# Tuning a minibinder against ribonuclease P protein

The target is the ribonuclease P protein component from Flavihumibacter.

Target sequence: MINSLRKSERLKHRKKIDELFKNGKSFTIHPLRIYYKVEMLGPVLTTQPGNANVLEQKSGILTGVGVSKRHFRKAVDRIRIKRLLRESYRTQKHGLTGLVDSLQIRVDLFLIYTGRELPGLDICEKATGQSLEKLQRLLSEKP

Starting binder sequence: DDEGEMEFFFFKFEDEDGNANFFIILIDGDKVDIYSKTAPADDEEAQIKFIAKFMEKNFDYEF

Here is the predicted structure of the unmutated complex.
């Protein structure tokens, strides 16, 4: 059971990355590279014969963070960078979340730190904020 | 300009022999690395595995 759950989670993440490579879009706000994919929501919940209910699809954002192993050989540095990116996203995501809910879409988002210097929180917050603002603009023009 | 120091692009095509050909171009500053793999077109997992191996080799990432 435990191995089955971990395998299922790895497969789901690999499929998400595969879709980002196939159908995603990207842009750069130095020192970040942003990959994203938009999905329109499917049909609203319908009642099936026999009194069974179908699960609703929901708007939302799935966000991954990453850092280059080529630029940062020490695991402790990579862990810190990923933590800074997650914190920067968490504190600034609300405008994007609101827009995604308003548009009734799902967004898969992937933030990659591509800089060569170890960042501080201020750099991560600035770049993440600018990236989220750009993404909101792009989604408003052409989801 | 605003282009990142590192970016990557994925390409796929099927040849006349029924094989899928996968490529990833990794641009890292002035360095360019090319990754490739050929697999039977009916191998449903080949692309997913190729991309996952590239990502796990080059990036430390999580969801």
């Amino acid at each position: 059971m435990i191995n089955s759950l971990r395998k299922s989670e790895r497969l789901k993440h690999r499929k998400k990355i595969d879709e980002l490579f196939k159908n995603g879009k990207s842009f750069t706000i130095h020192p970040l590279r942003i990959y994203y994919k938009v999905e329109m929501l499917g049909p609203v919940l319908t009642t099936q014969p026999g009194n069974a209910n179908v699960l609703e699809q929901k708007s939302g954002i799935l966000t991954g963070v990453g850092v280059s192993k080529r630029h940062f050989r020490k695991a402790v540095d990579r862990i810190r960078i990923k933590r800074l990116l997650r914190e920067s996203y968490r504190t600034q995501k609300h405008g994007l979340t609101g827009l995604v809910d308003s548009l009734q879409i799902r967004v898969d988002l992937f933030l990659i730190y591509t800089g060569r210097e170890l960042p501080g929180l201020d750099i991560c917050e600035k770049a993440t904020g600018q990236s989220l603002e750009k993404l909101q603009r792009l989604l408003s023009e052409k989801p | 300009d605003d282009e990142g120091e590192m970016e990557f692009f994925f390409f796929k095509f099927e040849d006349e022999d029924g094989n899928a050909n996968f490529f990833i171009i990794l641009i890292d500053g002035d360095k360019v690395d090319i990754y490739s793999k050929t697999a039977p077109a009916d191998d449903e997992e080949a692309q997913i595995k190729f991309i996952a191996k590239f990502m796990e080799k080059n990036f430390d990432y999580e969801f």

All structures and binding effects described here are predicted by computer, not measured in a laboratory.

## 1. I48S/K57E/E62N

Substitutions I48S/K57E/E62N weaken predicted binding relative to the starting design, which is kept. On the binder's last strand, N62 preserves the backbone pairing with target V65 but trades glutamate's salt bridges to target K82 and R86 for a hydrogen bond to K82. In the helix, the smaller S48 loses target R14, while position 57 only grazes target K69 either way. Lost charge pairing may contribute, but no substitution is isolated.

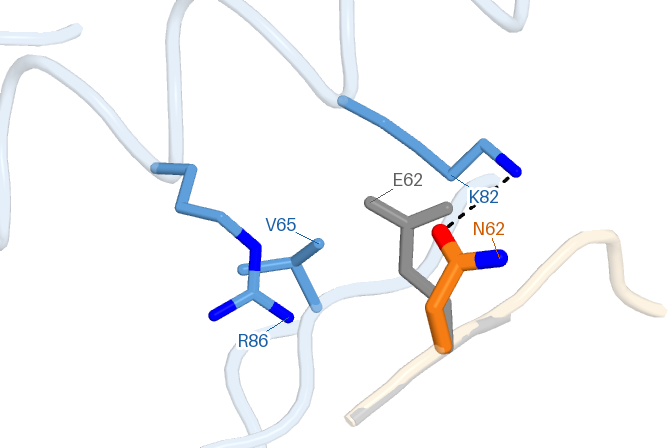
Binder E62N beside target V65, K82 and R86, with the old side chain gray, the new one orange and target residues blue. Here and below, any dashes link polar atoms that lie close in one sampled model; the text goes by what most predictions agree on, which may be fewer bonds.

## 2. I27W/I48S

With I27W/I48S in place, predicted binding is weaker than for the starting design, which stays. Position 27, on the second strand, makes no lasting target contact with either side chain, and S48 still meets target R14 and D18. Binder E5 loses its salt bridge to target R116, but the contacts offer no clear explanation.

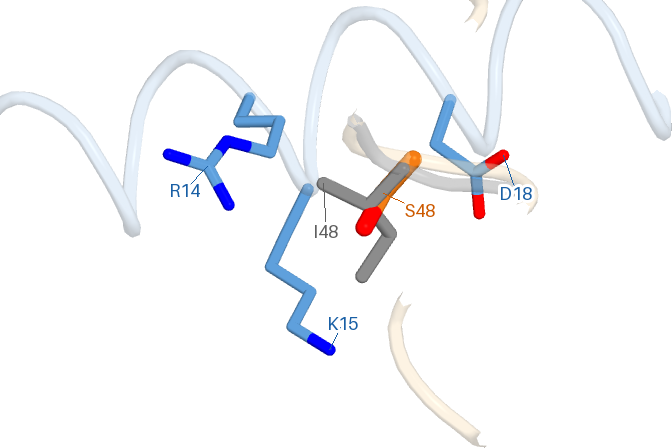
Binder I48S near target R14, K15 and D18.

## 3. D33E/E56K

The model says D33E/E56K greatly weakens the interface, leaving no reliable placement for the binder, and the variant is dropped. In the starting design, D33 on the third strand forms a salt bridge with target R70, and helical E56 forms one with target R14. Glutamate lengthens the first side chain, while lysine reverses the second's charge, plausibly a poor match for this basic surface.

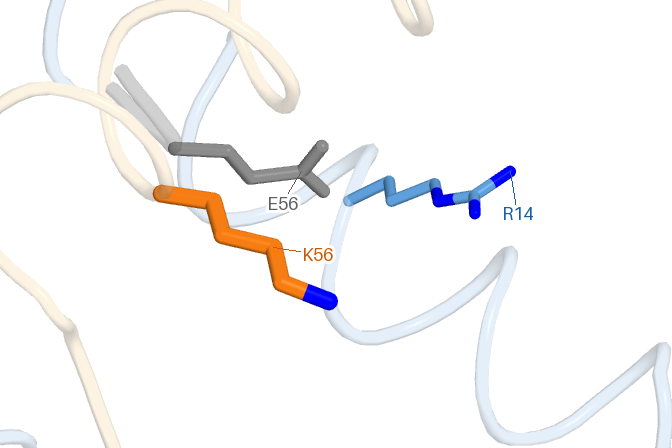
Binder E56K near target R14.

## 4. F22Y/I48S

The F22Y/I48S variant, set against the starting design, is predicted to be a roughly equivalent binder and is not adopted. Position 22, on the second strand, stays clear of the target. S48 keeps target D18, but both it and binder E56 lose target R14, suggesting that those R14 contacts are dispensable.

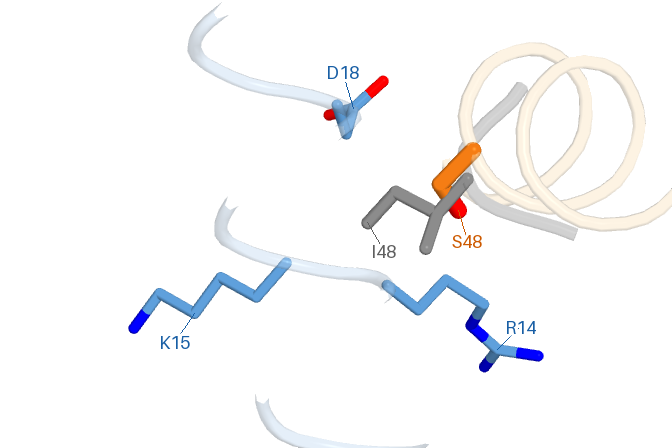
Binder I48S beside target R14, K15 and D18.

## 5. E7G/F9K

If E7G/F9K is made, the binder is expected to bind better, and this becomes the best design so far. Both positions lie on the first strand. Glycine gives up E7's packing and salt bridge with target R33, and K9 loses phenylalanine's glancing contact with that arginine. Elsewhere, an unfavorable approach between the positive charges of binder K31 and target R70 disappears. That may help, although the direct contacts do not explain the gain.

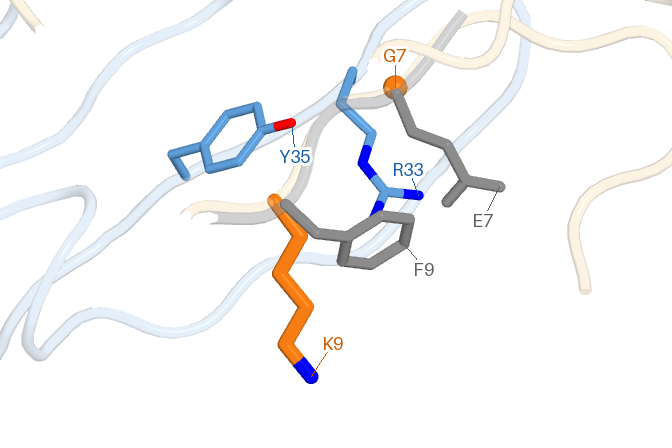
Binder E7G/F9K near target R33 and Y35.

## 6. M6E/I48S

Substitutions M6E/I48S lower predicted binding relative to the best design so far and are discarded. M6, on the first strand, nestles against target S68, R70, H71 and T114, whereas glutamate only brushes target R33 and T114. S48 again loses target R14. Since I48S was tolerated in variant 4, losing methionine's flexible, nonpolar packing is the likelier cause.

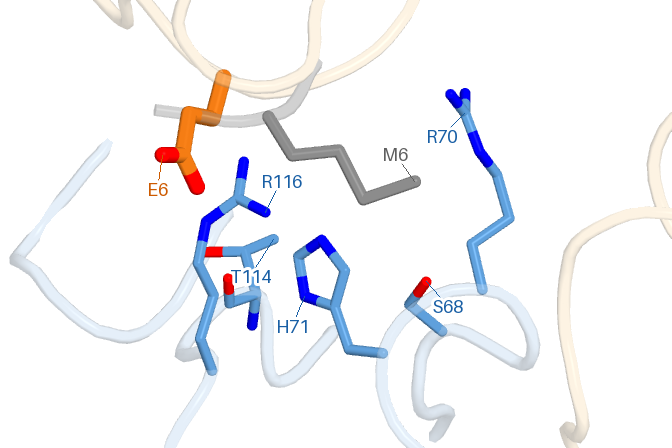
Binder M6E among target S68, R70, H71, T114 and R116.

## 7. E5R/M55R/E62L

With E5R/M55R/E62L in place, predicted binding is far weaker than for the best design so far, and no dependable complex emerges. Previously, loop residue E5 hydrogen-bonded to target H30, helical M55 lay against target F21 and F110, and E62 paired with target K82 and R86. Arginine at 55 would push a charge into an aromatic patch, and the other changes remove acids facing a basic protein. Any could contribute, and none is kept.

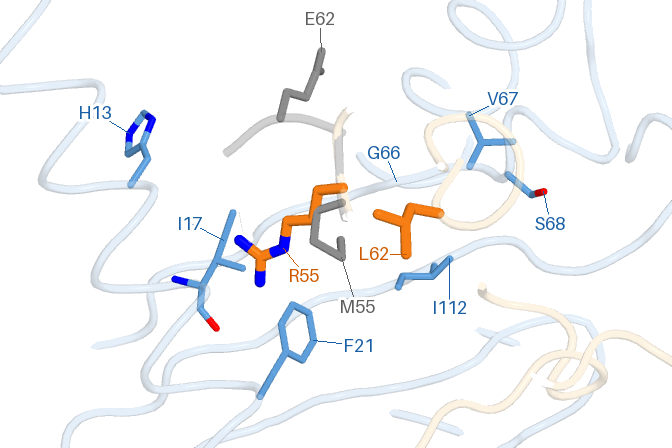
Binder E62L and M55R laid onto the earlier design's pose, with target H13, I17, F21, G66, V67, S68 and I112.

## 8. I27W/I48S/E62N

The model says I27W/I48S/E62N strengthens the interface, making this the best design so far. W27 now rests against target R33, which isoleucine did not reach. S48 retains target R14 and D18, and N62 keeps the backbone pairing with target V65, with hydrogen bonds to target K82 and R86 instead of salt bridges.

All these substitutions appeared in weaker variants earlier, so context matters. Perhaps E7G/F9K has freed room for tryptophan's broad ring beside the arginine, though no substitution can take the credit alone.

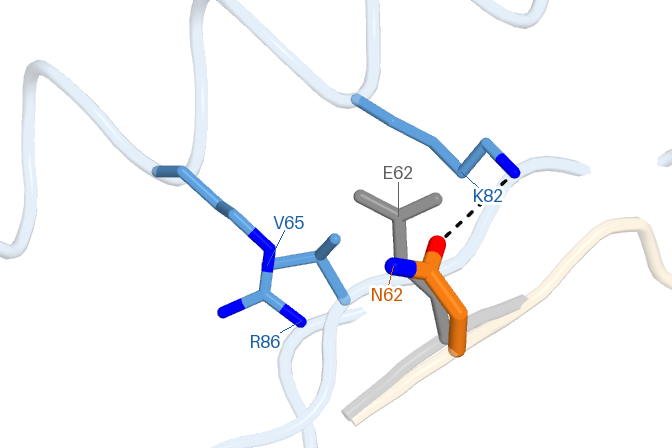
Binder E62N beside target V65, K82 and R86.

## 9. G7P/W27P

The G7P/W27P variant, set against the best design so far, is a far weaker binder in the prediction and is dropped. P7 gains packing with target R33 and Y35, but P27 loses R33, and binder F8 loses its backbone hydrogen bond to target Y35. Proline restricts the backbone and lacks an amide hydrogen, so it probably distorts these strands.

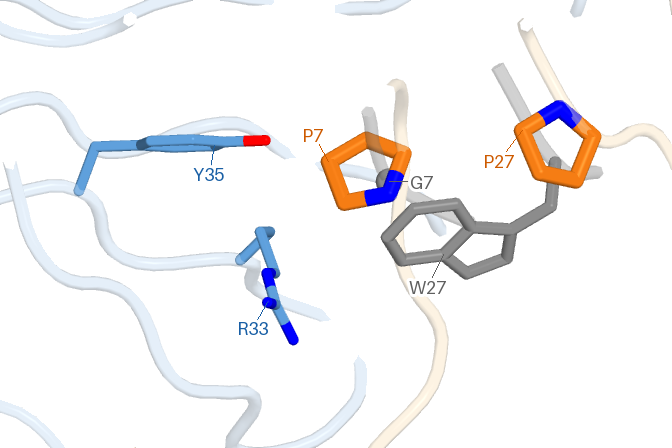
Binder G7P/W27P near target R33 and Y35.

## 10. Q47K/S48K

If Q47K/S48K is made, the binder is expected to bind worse, so the best design so far stands. In the helix, K47 turns glutamine's hydrogen bond with target D18 into a salt bridge, but also brings positive charge close to target K22. K48 keeps D18 and loses target R14. The basic residues around D18 may cancel the benefit of pairing with it.

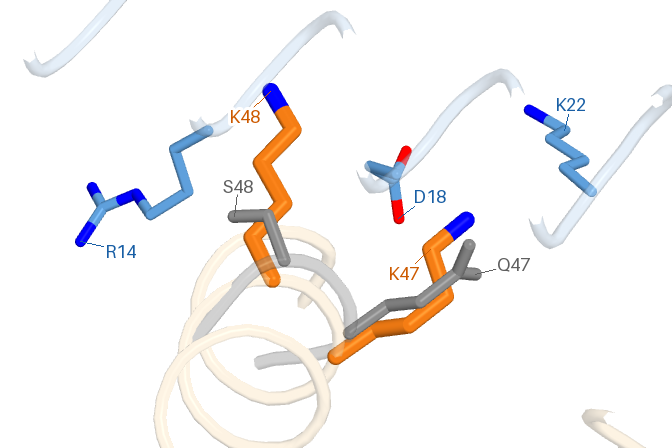
Binder Q47K/S48K near target R14, D18 and K22.

## 11. F8Y/K49Y

Substitutions F8Y/K49Y improve predicted binding, and the variant becomes the best design so far. On the first strand, Y8 keeps phenylalanine's contacts with target F21 and Y35, loses target I112, and adds a hydrogen bond to F21's backbone, which its new hydroxyl makes possible. Binder Y61 and F63 also settle against target F21. Helical K49 only skimmed target R14 and Y49 makes no stable contact, so position 8 is the likelier contributor.

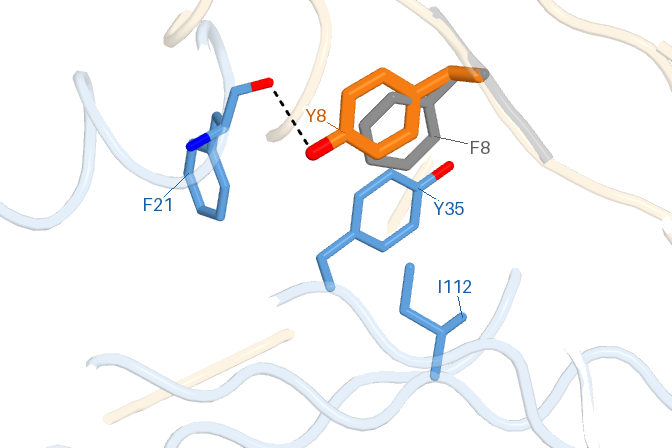
Binder F8Y beside target F21, Y35 and I112.

## 12. F22Y/D33E

With F22Y/D33E in place, predicted binding is far weaker than for the best design so far, and the variant is set aside. Y22 remains away from the target, while E33 loses the salt bridge to target R70. The binder shifts, moving its M6 from target S68 and T114 toward target F21 and Y35. Because F22Y was tolerated in variant 4, suspicion falls on the longer acid.

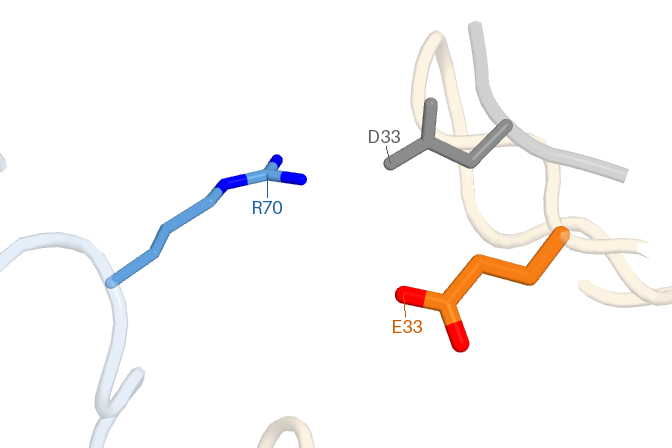
Binder D33E near target R70.

## 13. Y49D/E56K

The model says Y49D/E56K greatly weakens the interface, so neither substitution is retained. D49 gains a salt bridge to target R14 and K56 keeps the backbone hydrogen bond to target K69, yet binder Y8 loses its bond to target F21. E56's salt bridge to R14 was already absent, so breaking it cannot be the cause. Both E56K variants fare badly, hinting that positive charge is unwelcome here, but the local contacts do not settle it.

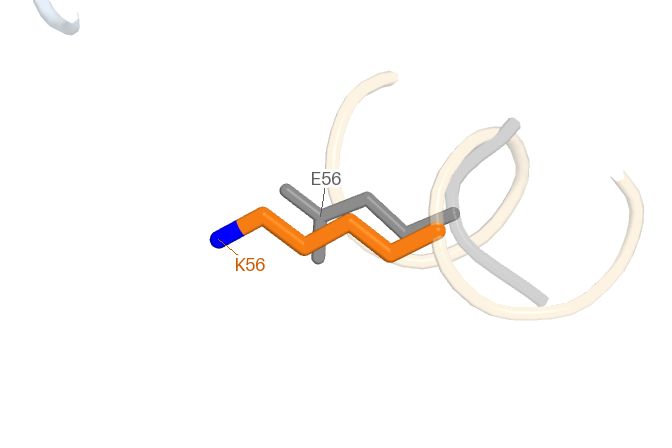
Binder E56K, with no target residue close enough to be drawn.

## 14. Y8F/F13K

The Y8F/F13K variant, set against the best design so far, is predicted to be a weaker binder and is not kept. F8 regains target I112 but forfeits the hydrogen bond to target F21's backbone. Position 13, on the same strand, does not engage the target either way. This supports a role for the hydroxyl, although K13 could affect the binder's fold.

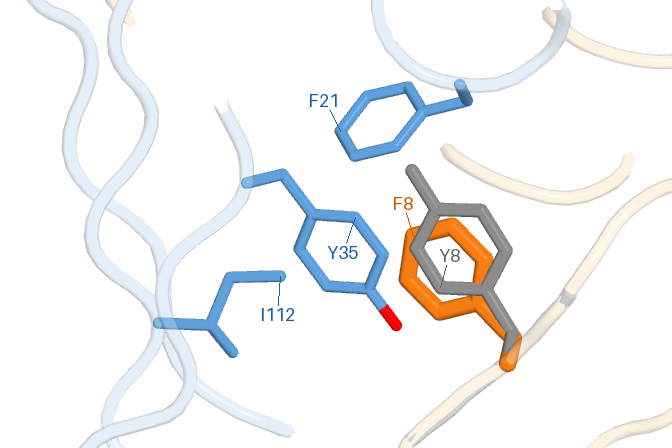
Binder Y8F beside target F21, Y35 and I112.

## 15. Y8F/D33E

If Y8F/D33E is made, the binder is expected to bind worse, leaving the best design so far unchanged. F8 again lacks the hydrogen bond to target F21, and binder I51 and Y61 lose contact with that residue. E33 keeps the salt bridge to target R70 this time, so glutamate can reach it, and the missing hydroxyl may account for the decline.

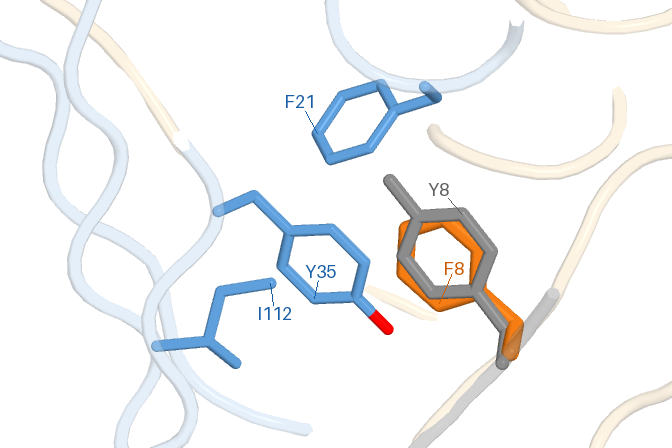
Binder Y8F near target F21, Y35 and I112.

## 16. E3I/I51D/K57M

Substitutions E3I/I51D/K57M sharply weaken predicted binding, leave no trustworthy binding arrangement, and are discarded. Beforehand, loop residue E3 made a backbone hydrogen bond with target R33, helical I51 lay against target D18 and F21, and K57 scarcely reached target K69. Aspartate at 51 would replace nonpolar packing with a negative charge beside D18, making it a plausible but unproven cause.

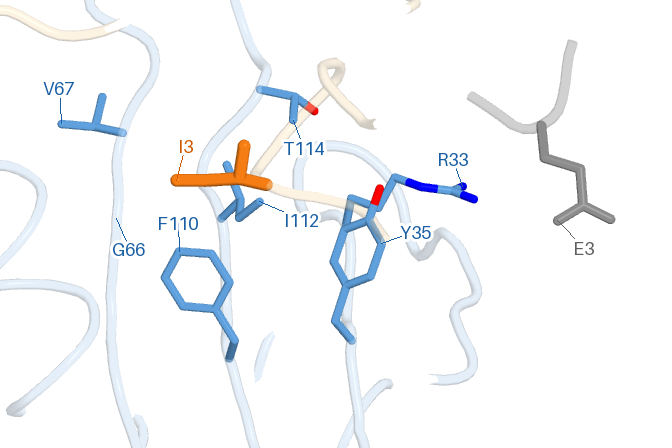
Binder E3I laid onto the earlier design's pose, with target R33, Y35, G66, V67, F110, I112 and T114.

## What this target wants from a binder

The best design overall is variant 11, carrying E7G/F8Y/F9K/I27W/I48S/K49Y/E62N, with predicted binding far better than the start and a confidently modelled interface.

Final binder sequence: DDEGEMGYKFFKFEDEDGNANFFIILWDGDKVDIYSKTAPADDEEAQSYFIAKFMEKNFDYNF

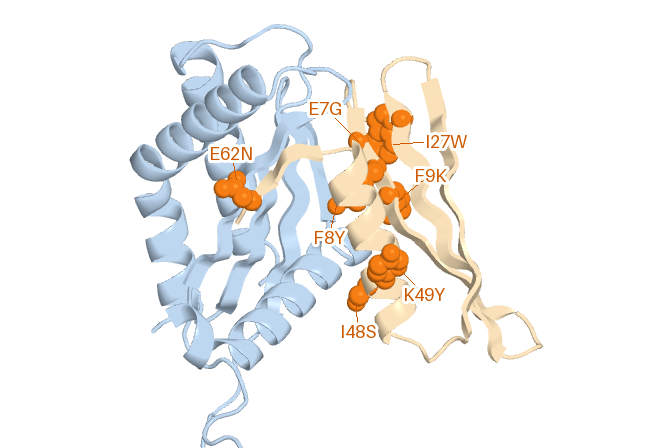
The final complex, with the target pale blue, the binder pale orange and side chains that differ from the start as orange spheres.

The predictions favor a binder strand paired with the target's backbone, with binder N58, D60 and N62 bonding to target K69, V67 and V65. Around it, they favor nonpolar side chains: binder I51, M55, Y61 and F63 cover target F21 and its neighbors, while binder F59 and M6 rest beside target S68. Tyrosine appears to suit position 8 by combining aromatic packing with a hydrogen bond. Tryptophan at 27 can cover target R33, at least alongside E7G/F9K.

The models also favor well-placed acids, with binder D28 and D33 meeting target R70, and binder D60 meeting target R78 and K82. More salt bridges are not automatically better, since those from binder positions 7 and 62 are given up along the way.

The predictions argue against charges at binder positions 6, 51 and 55, lysines at 47, 48 and 56, prolines at 7 and 27, and lengthening D33. Each warning comes from combined substitutions, so the individual effects remain inferences.